# Minibinder substitutions against a Chloroflexota deazaflavin-dependent oxidoreductase

Target, a nitroreductase family deazaflavin-dependent oxidoreductase: MALAGDLEAVLREARELDLTTTGRVTGGPHTVELWFAYQDGHVYFLSGVSSQGRPTDWYRNLRARPSASLRVKDRDIAVEATPFDAPEAADAFVMGLFRRKYGARTVNTWYRGSPHFPVRLRVVG

Starting 72-residue minibinder: GFNTGVIPPPGEMKEFVREAIEELKKDPKKAEAIKELEELLKEFKKLKKEGNDEAFVVAEKIMEVIKKAFSQ

Here is the predicted structure of the unmutated complex.
């Protein structure tokens, strides 16, 4: 899937974005600022564990309601959570994207030895 | 209760610390820990925005303060 060139440039250049999911209990917006990677019409995250030792609220919200939005720079982007084509390779794939974007040393420092969960969102518009 | 055994990813640190502060507010004796966490979170956000790897050192200190506060 190809996006407008200026939108792809924004997604490649930005270090962080705001993800807004729909609260699975409240039905209202839940916004977090995340590191992300972009490739070929898709945005990728690595979710950590919450203060309760389980997947984060935004991760669980996406599993309940896959439609979400991103805000990067002043652009609002509609997205939809989708399964990875090869789930058993998803963690290594997203870790690779993150290492290329943020540097291997930095990513290893933050994620090595910590549980993390890969997420893929398709850009809808 | 509160998971003190892992440092959250950079984008999740703010929410993690906010949750810790909400729990600590239930105990008036934790006011100094709360103040320290608020200052450290401010520094963490600044360093993270700059892309400065010292952000991880501040994150480790945040987790040490949280761990100590919940152990008391």
């Amino acid at each position: 899937m190809a996006l407008a060139g200026d939108l792809e440039a924004v997604l490649r250049e930005a270090r962080e974005l705001d993800l807004t999911t729909t609260g699975r209990v409240t039905g209202g917006p839940h916004t977090v600022e995340l590191w992300f990677a972009y490739q070929d019409g898709h945005v990728y995250f690595l979710s950590g564990v919450s203060s309760q030792g389980r997947p984060t609220d935004w991760y669980r919200n996406l599993r309940a309601r896959p439609s979400a939005s991103l805000r990067v720079k002043d652009r609002d982007i509609a997205v939809e959570a989708t399964p990875f084509d090869a789930p058993e390779a998803a963690d290594a794939f997203v870790m690779g994207l993150f290492r290329r974007k943020y540097g291997a040393r930095t990513v290893n420092t933050w994620y090595r030895g910590s549980p993390h969960f890969p997420v893929r969102l398709r850009v809808v518009g | 209760g509160f998971n003190t055994g892992v440092i959250p990813p950079p984008g999740e640190m703010k929410e993690f610390v906010r949750e810790a502060i909400e729990e600590l507010k239930k105990d008036p004796k934790k006011a100094e820990a709360i103040k320290e966490l608020e200052e450290l979170l401010k520094e963490f956000k600044k360093l993270k925005k700059e892309g400065n790897d010292e952000a991880f050192v501040v994150a480790e200190k945040i987790m040490e303060v949280i761990k100590k506060a919940f152990s008391q």

The target site comprised a helical stretch around Arg105, Thr109, Trp110 and Tyr111, a loop from Gly48 to Gln52, and neighbors including Glu16, Trp35, Trp58 and Ser114. Nothing was assayed; all structures and binding effects were computed. Each variant was made from the best design so far, the incumbent, and compared with it.

## F56P

Binder Phe56, in helix 3, rested against target Thr109 and Trp110. With F56P, the binder was predicted to grip more loosely. Proline reached only Trp110; it probably covered too little surface and may have strained the helix.

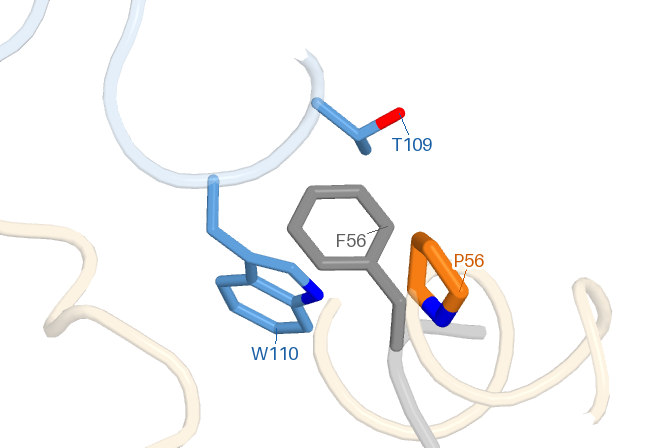
F56P beside target Thr109 and Trp110, with the old side chain gray, the new one orange and target residues blue. In every panel, a dashed line is a polar contact in that particular model; only those that persist from model to model count as bonds in the text.

## F16Y/D53E

Binder Phe16, in helix 1, lay against target Ser50 and Ser51, while Asp53, in helix 3, grazed target Thr106. In silico, the pair lowered predicted affinity. No reliable pose emerged, leaving the cause and each substitution's share unknown.

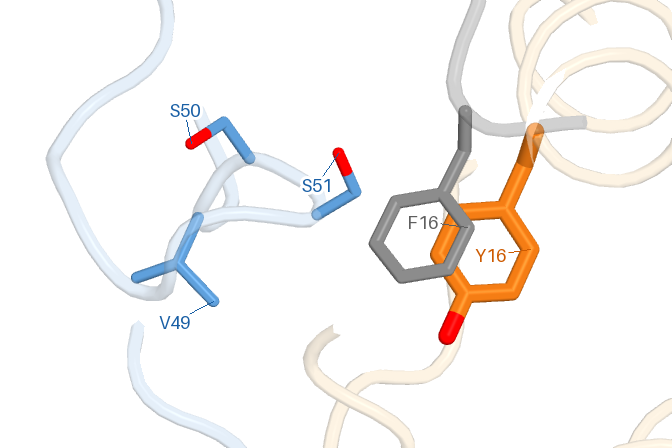
F16Y with target Val49, Ser50 and Ser51.

## P9S

Pro9, in the binder's N-terminal loop, contacted target Gly48 and Tyr111. P9S left the modelled binder less sticky. Serine kept only Tyr111, and binder Phe44 lost target Trp110. A small polar side chain likely filled this spot poorly.

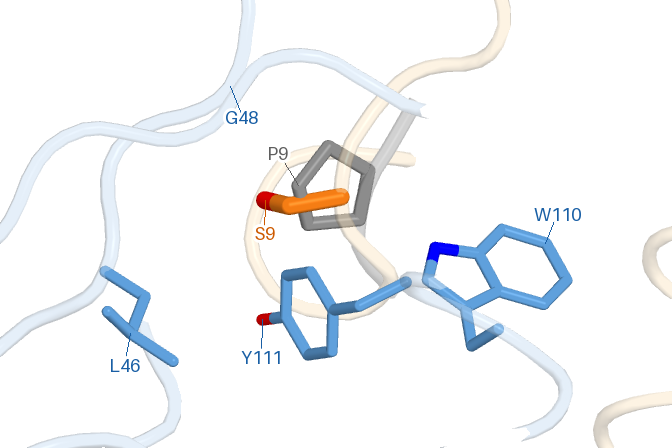
P9S with target Leu46, Gly48, Trp110 and Tyr111.

## D53F

Binder Asp53 only brushed target Thr106. In simulations, D53F was predicted to bind about as favorably as the incumbent and was not kept. The ring lay across target Arg105, Thr106 and Thr109, but covering these polar residues apparently brought no net benefit.

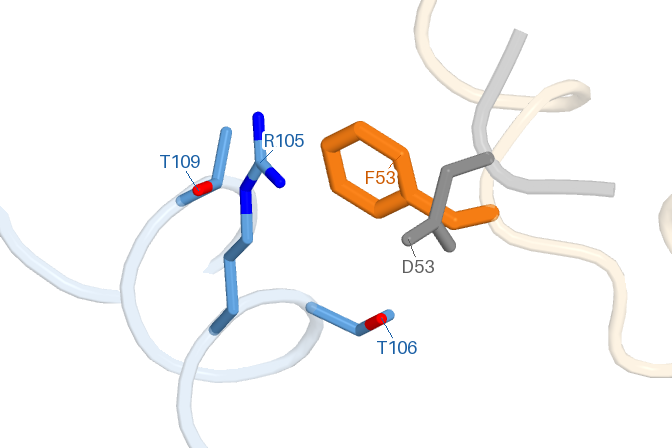
D53F with target Arg105, Thr106 and Thr109.

## P10T

Binder Pro10, at the start of helix 1, nestled against target Trp35 and Trp110. Once it became threonine, the predicted grip was far looser. The pose was uncertain, but proline's rigid ring may have both suited the aromatic faces and organized the helix start.

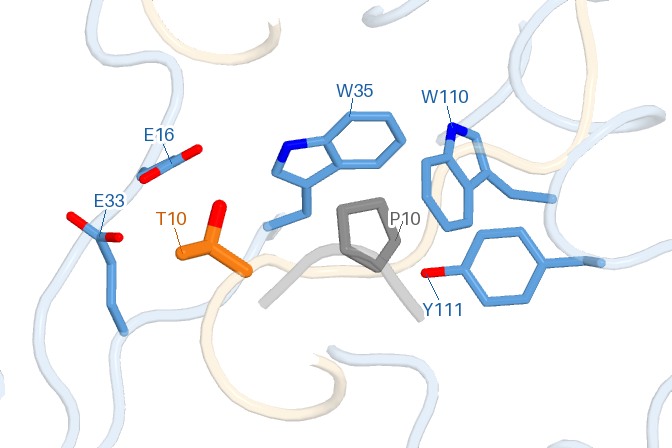
P10T laid onto the earlier pose, with target Trp35, Trp110 and Tyr111.

## E12L/E19K

In helix 1, binder Glu12 hydrogen-bonded to target Trp58 and the Gly48 backbone, and binder Glu19 to target Ser51. Computed affinity fell sharply, and the binder could not be placed reliably. Leucine cannot make Glu12's side-chain bonds, a plausible cause, although the charge reversal at 19 may have contributed.

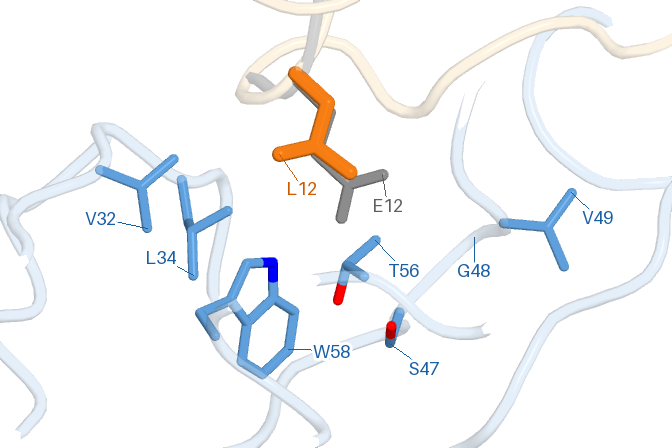
E12L with target Gly48, Thr56 and Trp58.

## G51D/D53T

Binder Gly51, in the loop before helix 3, had no lasting target contact, and Asp53 skimmed target Thr106. The pair made the modelled binder no more or less sticky, so the incumbent stayed. Binder Asp51 found no partner and Thr53 only grazed target Arg105, suggesting that both remained peripheral.

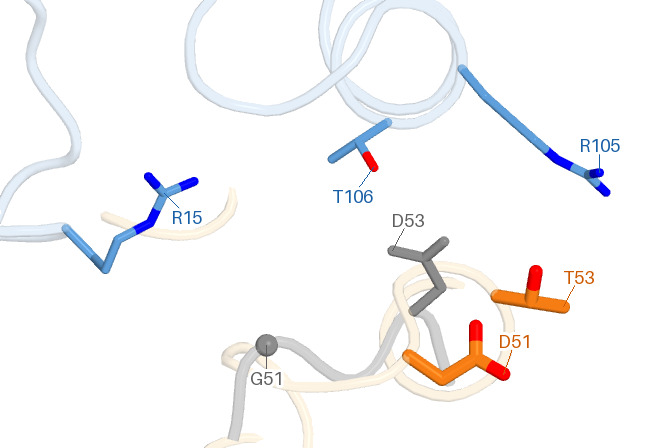
G51D/D53T with target Arg15, Arg105 and Thr106.

## G11K

Binder Gly11, in helix 1, lightly touched target Glu33 and Leu34. G11K was predicted to bind far less favorably. No dependable pose was found; despite the nearby acid, there may have been no room for lysine.

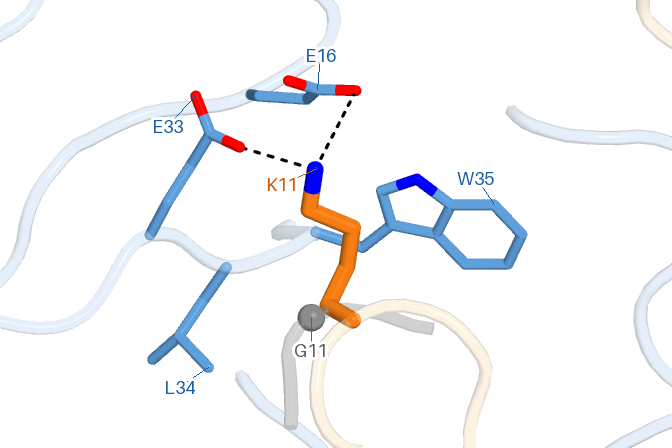
G11K with target Glu16, Glu33, Leu34 and Trp35.

## T4P

Thr4, in the binder's N-terminal loop, made no consistent target contact. With proline there, the expected grip was much looser. The pose was unresolved, and contacts did not explain the loss. Proline may have distorted the backbone beside binder Asn3, which hydrogen-bonded to target Ser51.

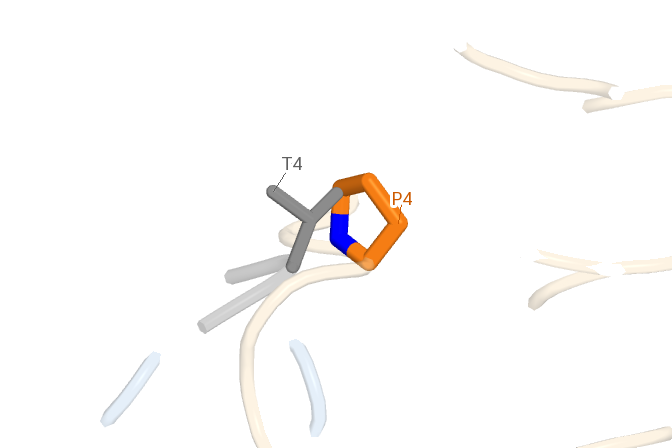
T4P, with no target residue close enough to draw.

## M13L

Binder Met13, in helix 1, just reached target Trp110. In silico, M13L left predicted affinity about unchanged and was not retained. Leucine lost that faint contact, which presumably mattered little.

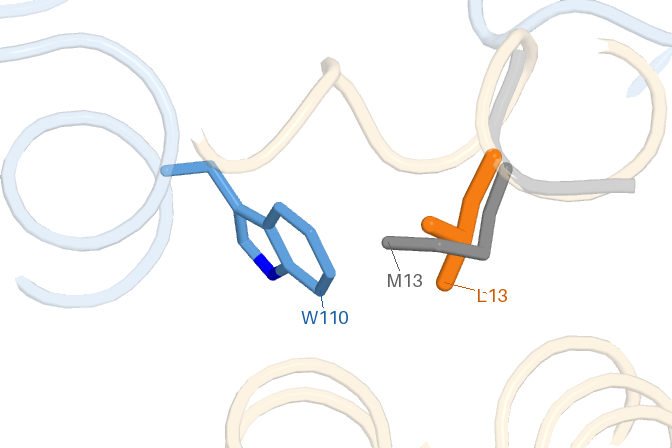
M13L with target Trp110.

## P9L/E23R

Binder Pro9 sat against target Gly48 and Tyr111, while Glu23, in helix 1, had no steady partner. The pair rendered the binder far stickier in the prediction and became the incumbent. Binder Leu9 kept both contacts, Arg23 brushed target Gln52, and binder Lys48 gained target Trp35. Given the serine result, fuller nonpolar packing at 9 seemed likely to help, but neither substitution was tested alone.

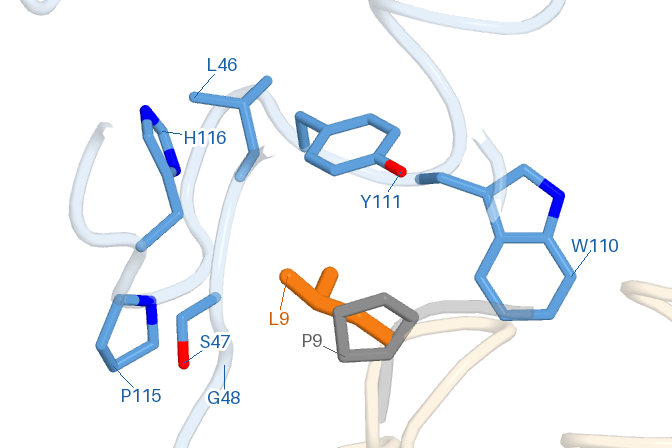
P9L with target Gly48, Trp110, Tyr111 and His116.

## K48M/F56H

Binder Lys48, in helix 2, formed a salt bridge with target Glu16, hydrogen-bonded to the Glu33 backbone and leaned on Trp35. Binder Phe56 covered target Thr109 and Trp110. In simulations, the variant was predicted to bind less favorably than the incumbent. Met48 touched both tryptophans but lost the polar bonds, while His56 kept phenylalanine's partners. Either the missing charge or the more polar ring could have been responsible.

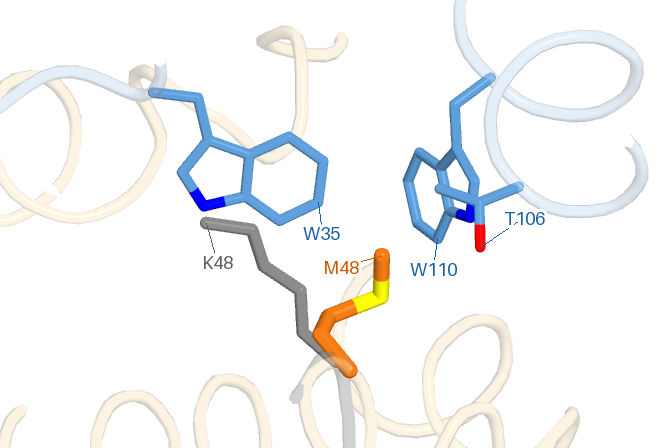
K48M with target Trp35, Thr106 and Trp110, the old binder laid onto the new pose.

## V6I/E19V

Val6, in the binder's N-terminal loop, had no stable target contact, and Glu19 hydrogen-bonded to target Ser51. Once both were replaced, the predicted grip tightened, and the pair was carried forward. Ile6 grazed target Val49, and Val19 grazed target Ser51 and Gln52. Binder Glu15 now hydrogen-bonded to Ser51 and lay against target Ser50. That exchange may have helped, though credit could not be divided.

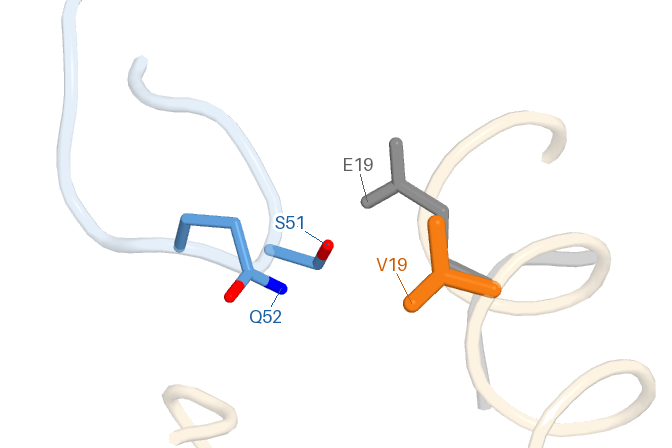
E19V with target Ser51 and Gln52.

## I7L

In the incumbent, binder loop residue Ile7 made only glancing contact with target Trp110 and Ser114. I7L raised computed affinity and was adopted. Leu7 settled against Trp110, and its backbone hydrogen-bonded to Ser114. Binder Pro8 gained a backbone bond to Trp110, and Leu9 reached both target residues. Moving the side-chain branch away from the backbone probably let the loop seat more closely.

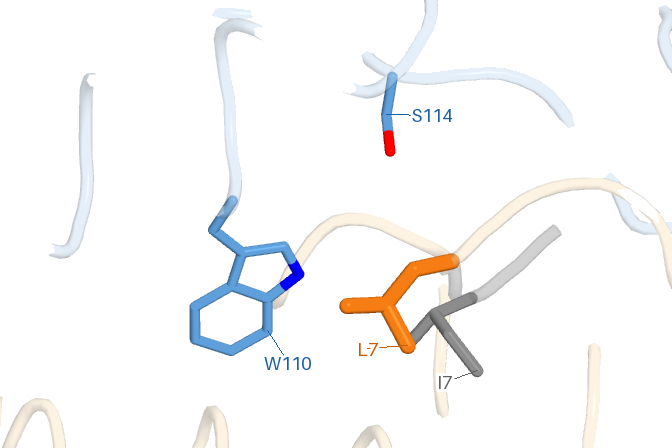
I7L with target Trp110 and Ser114.

## K49R/G51W

Binder Lys49, in helix 2, skimmed target Arg15 and Glu16, and binder Gly51 skimmed target Arg15, Trp35 and Tyr102. The pair made the modelled binder much less sticky. Arg49 formed a salt bridge with target Glu33, and Trp51 met target Arg15, Lys101 and Tyr102. However, binder Leu9 lost target Trp110 and Ser114, and binder Glu15 lost target Ser50. Added bulk at the edge may have shifted the binder off more valuable contacts.

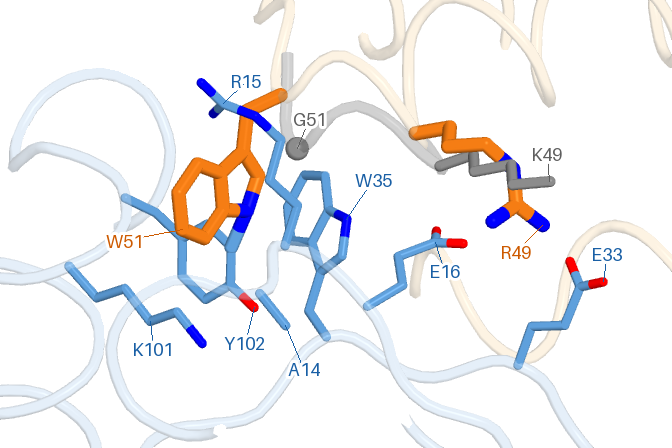
K49R/G51W with target Arg15, Glu33, Lys101 and Tyr102.

## P8H/E54W

The backbone of binder Pro8 hydrogen-bonded to target Trp110, and binder Glu54, in helix 3, formed a salt bridge with target Arg105. The variant was computed to bind far less favorably. Without a trustworthy pose, a loosened loop and a lost charge pair both remained possible causes.

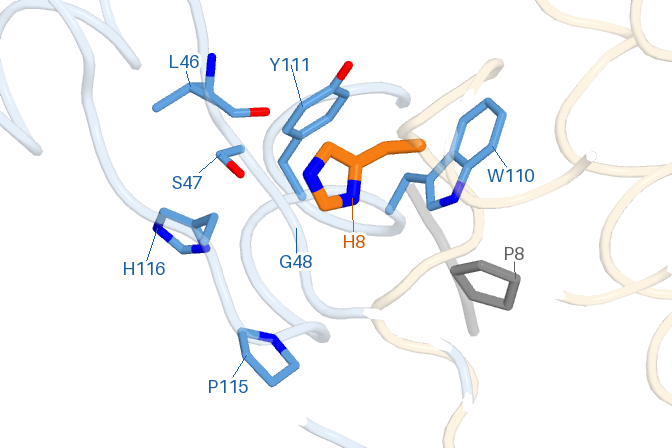
P8H laid onto the earlier pose, with target Trp110, Tyr111 and His116.

## Final design

The best design carried V6I/I7L/P9L/E19V/E23R. It was predicted to bind far better than the starting design, with a confidently modelled interface.

Final sequence: GFNTGILPLPGEMKEFVRVAIERLKKDPKKAEAIKELEELLKEFKKLKKEGNDEAFVVAEKIMEVIKKAFSQ

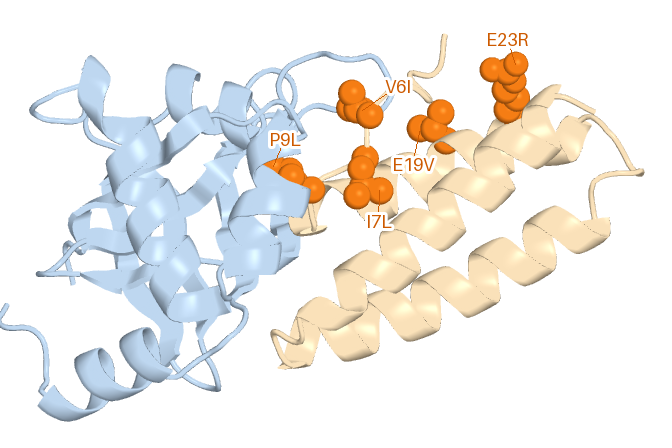
The final complex, with the target pale blue, the binder pale orange and side chains differing from the start as orange spheres.

## What the target wants

The predictions favored nonpolar packing around target Trp110, Tyr111 and Trp35: leucine at binder positions 7 and 9, proline at 10 and phenylalanine at 56, supported by Phe44, Ala55 and Ala59.

Around that patch, the favored design kept polar anchors. Binder Glu12 bonded to target Gly48 and Trp58, binder Asn3 and Glu15 to target Ser51, binder Lys48 to target Glu16, and binder Glu54 to target Arg105. Binder Phe16 covered target Ser50 and Ser51. None of these residues was substituted alone, so their individual worth remained uncertain.

The predictions argued against serine at binder position 9, threonine at 10, lysine at 11, and proline at 4 or 56. Positions 13 and 53 tolerated some change. Extra contacts at the rim were not enough, and the models favored keeping the N-terminal loop seated against target Trp110.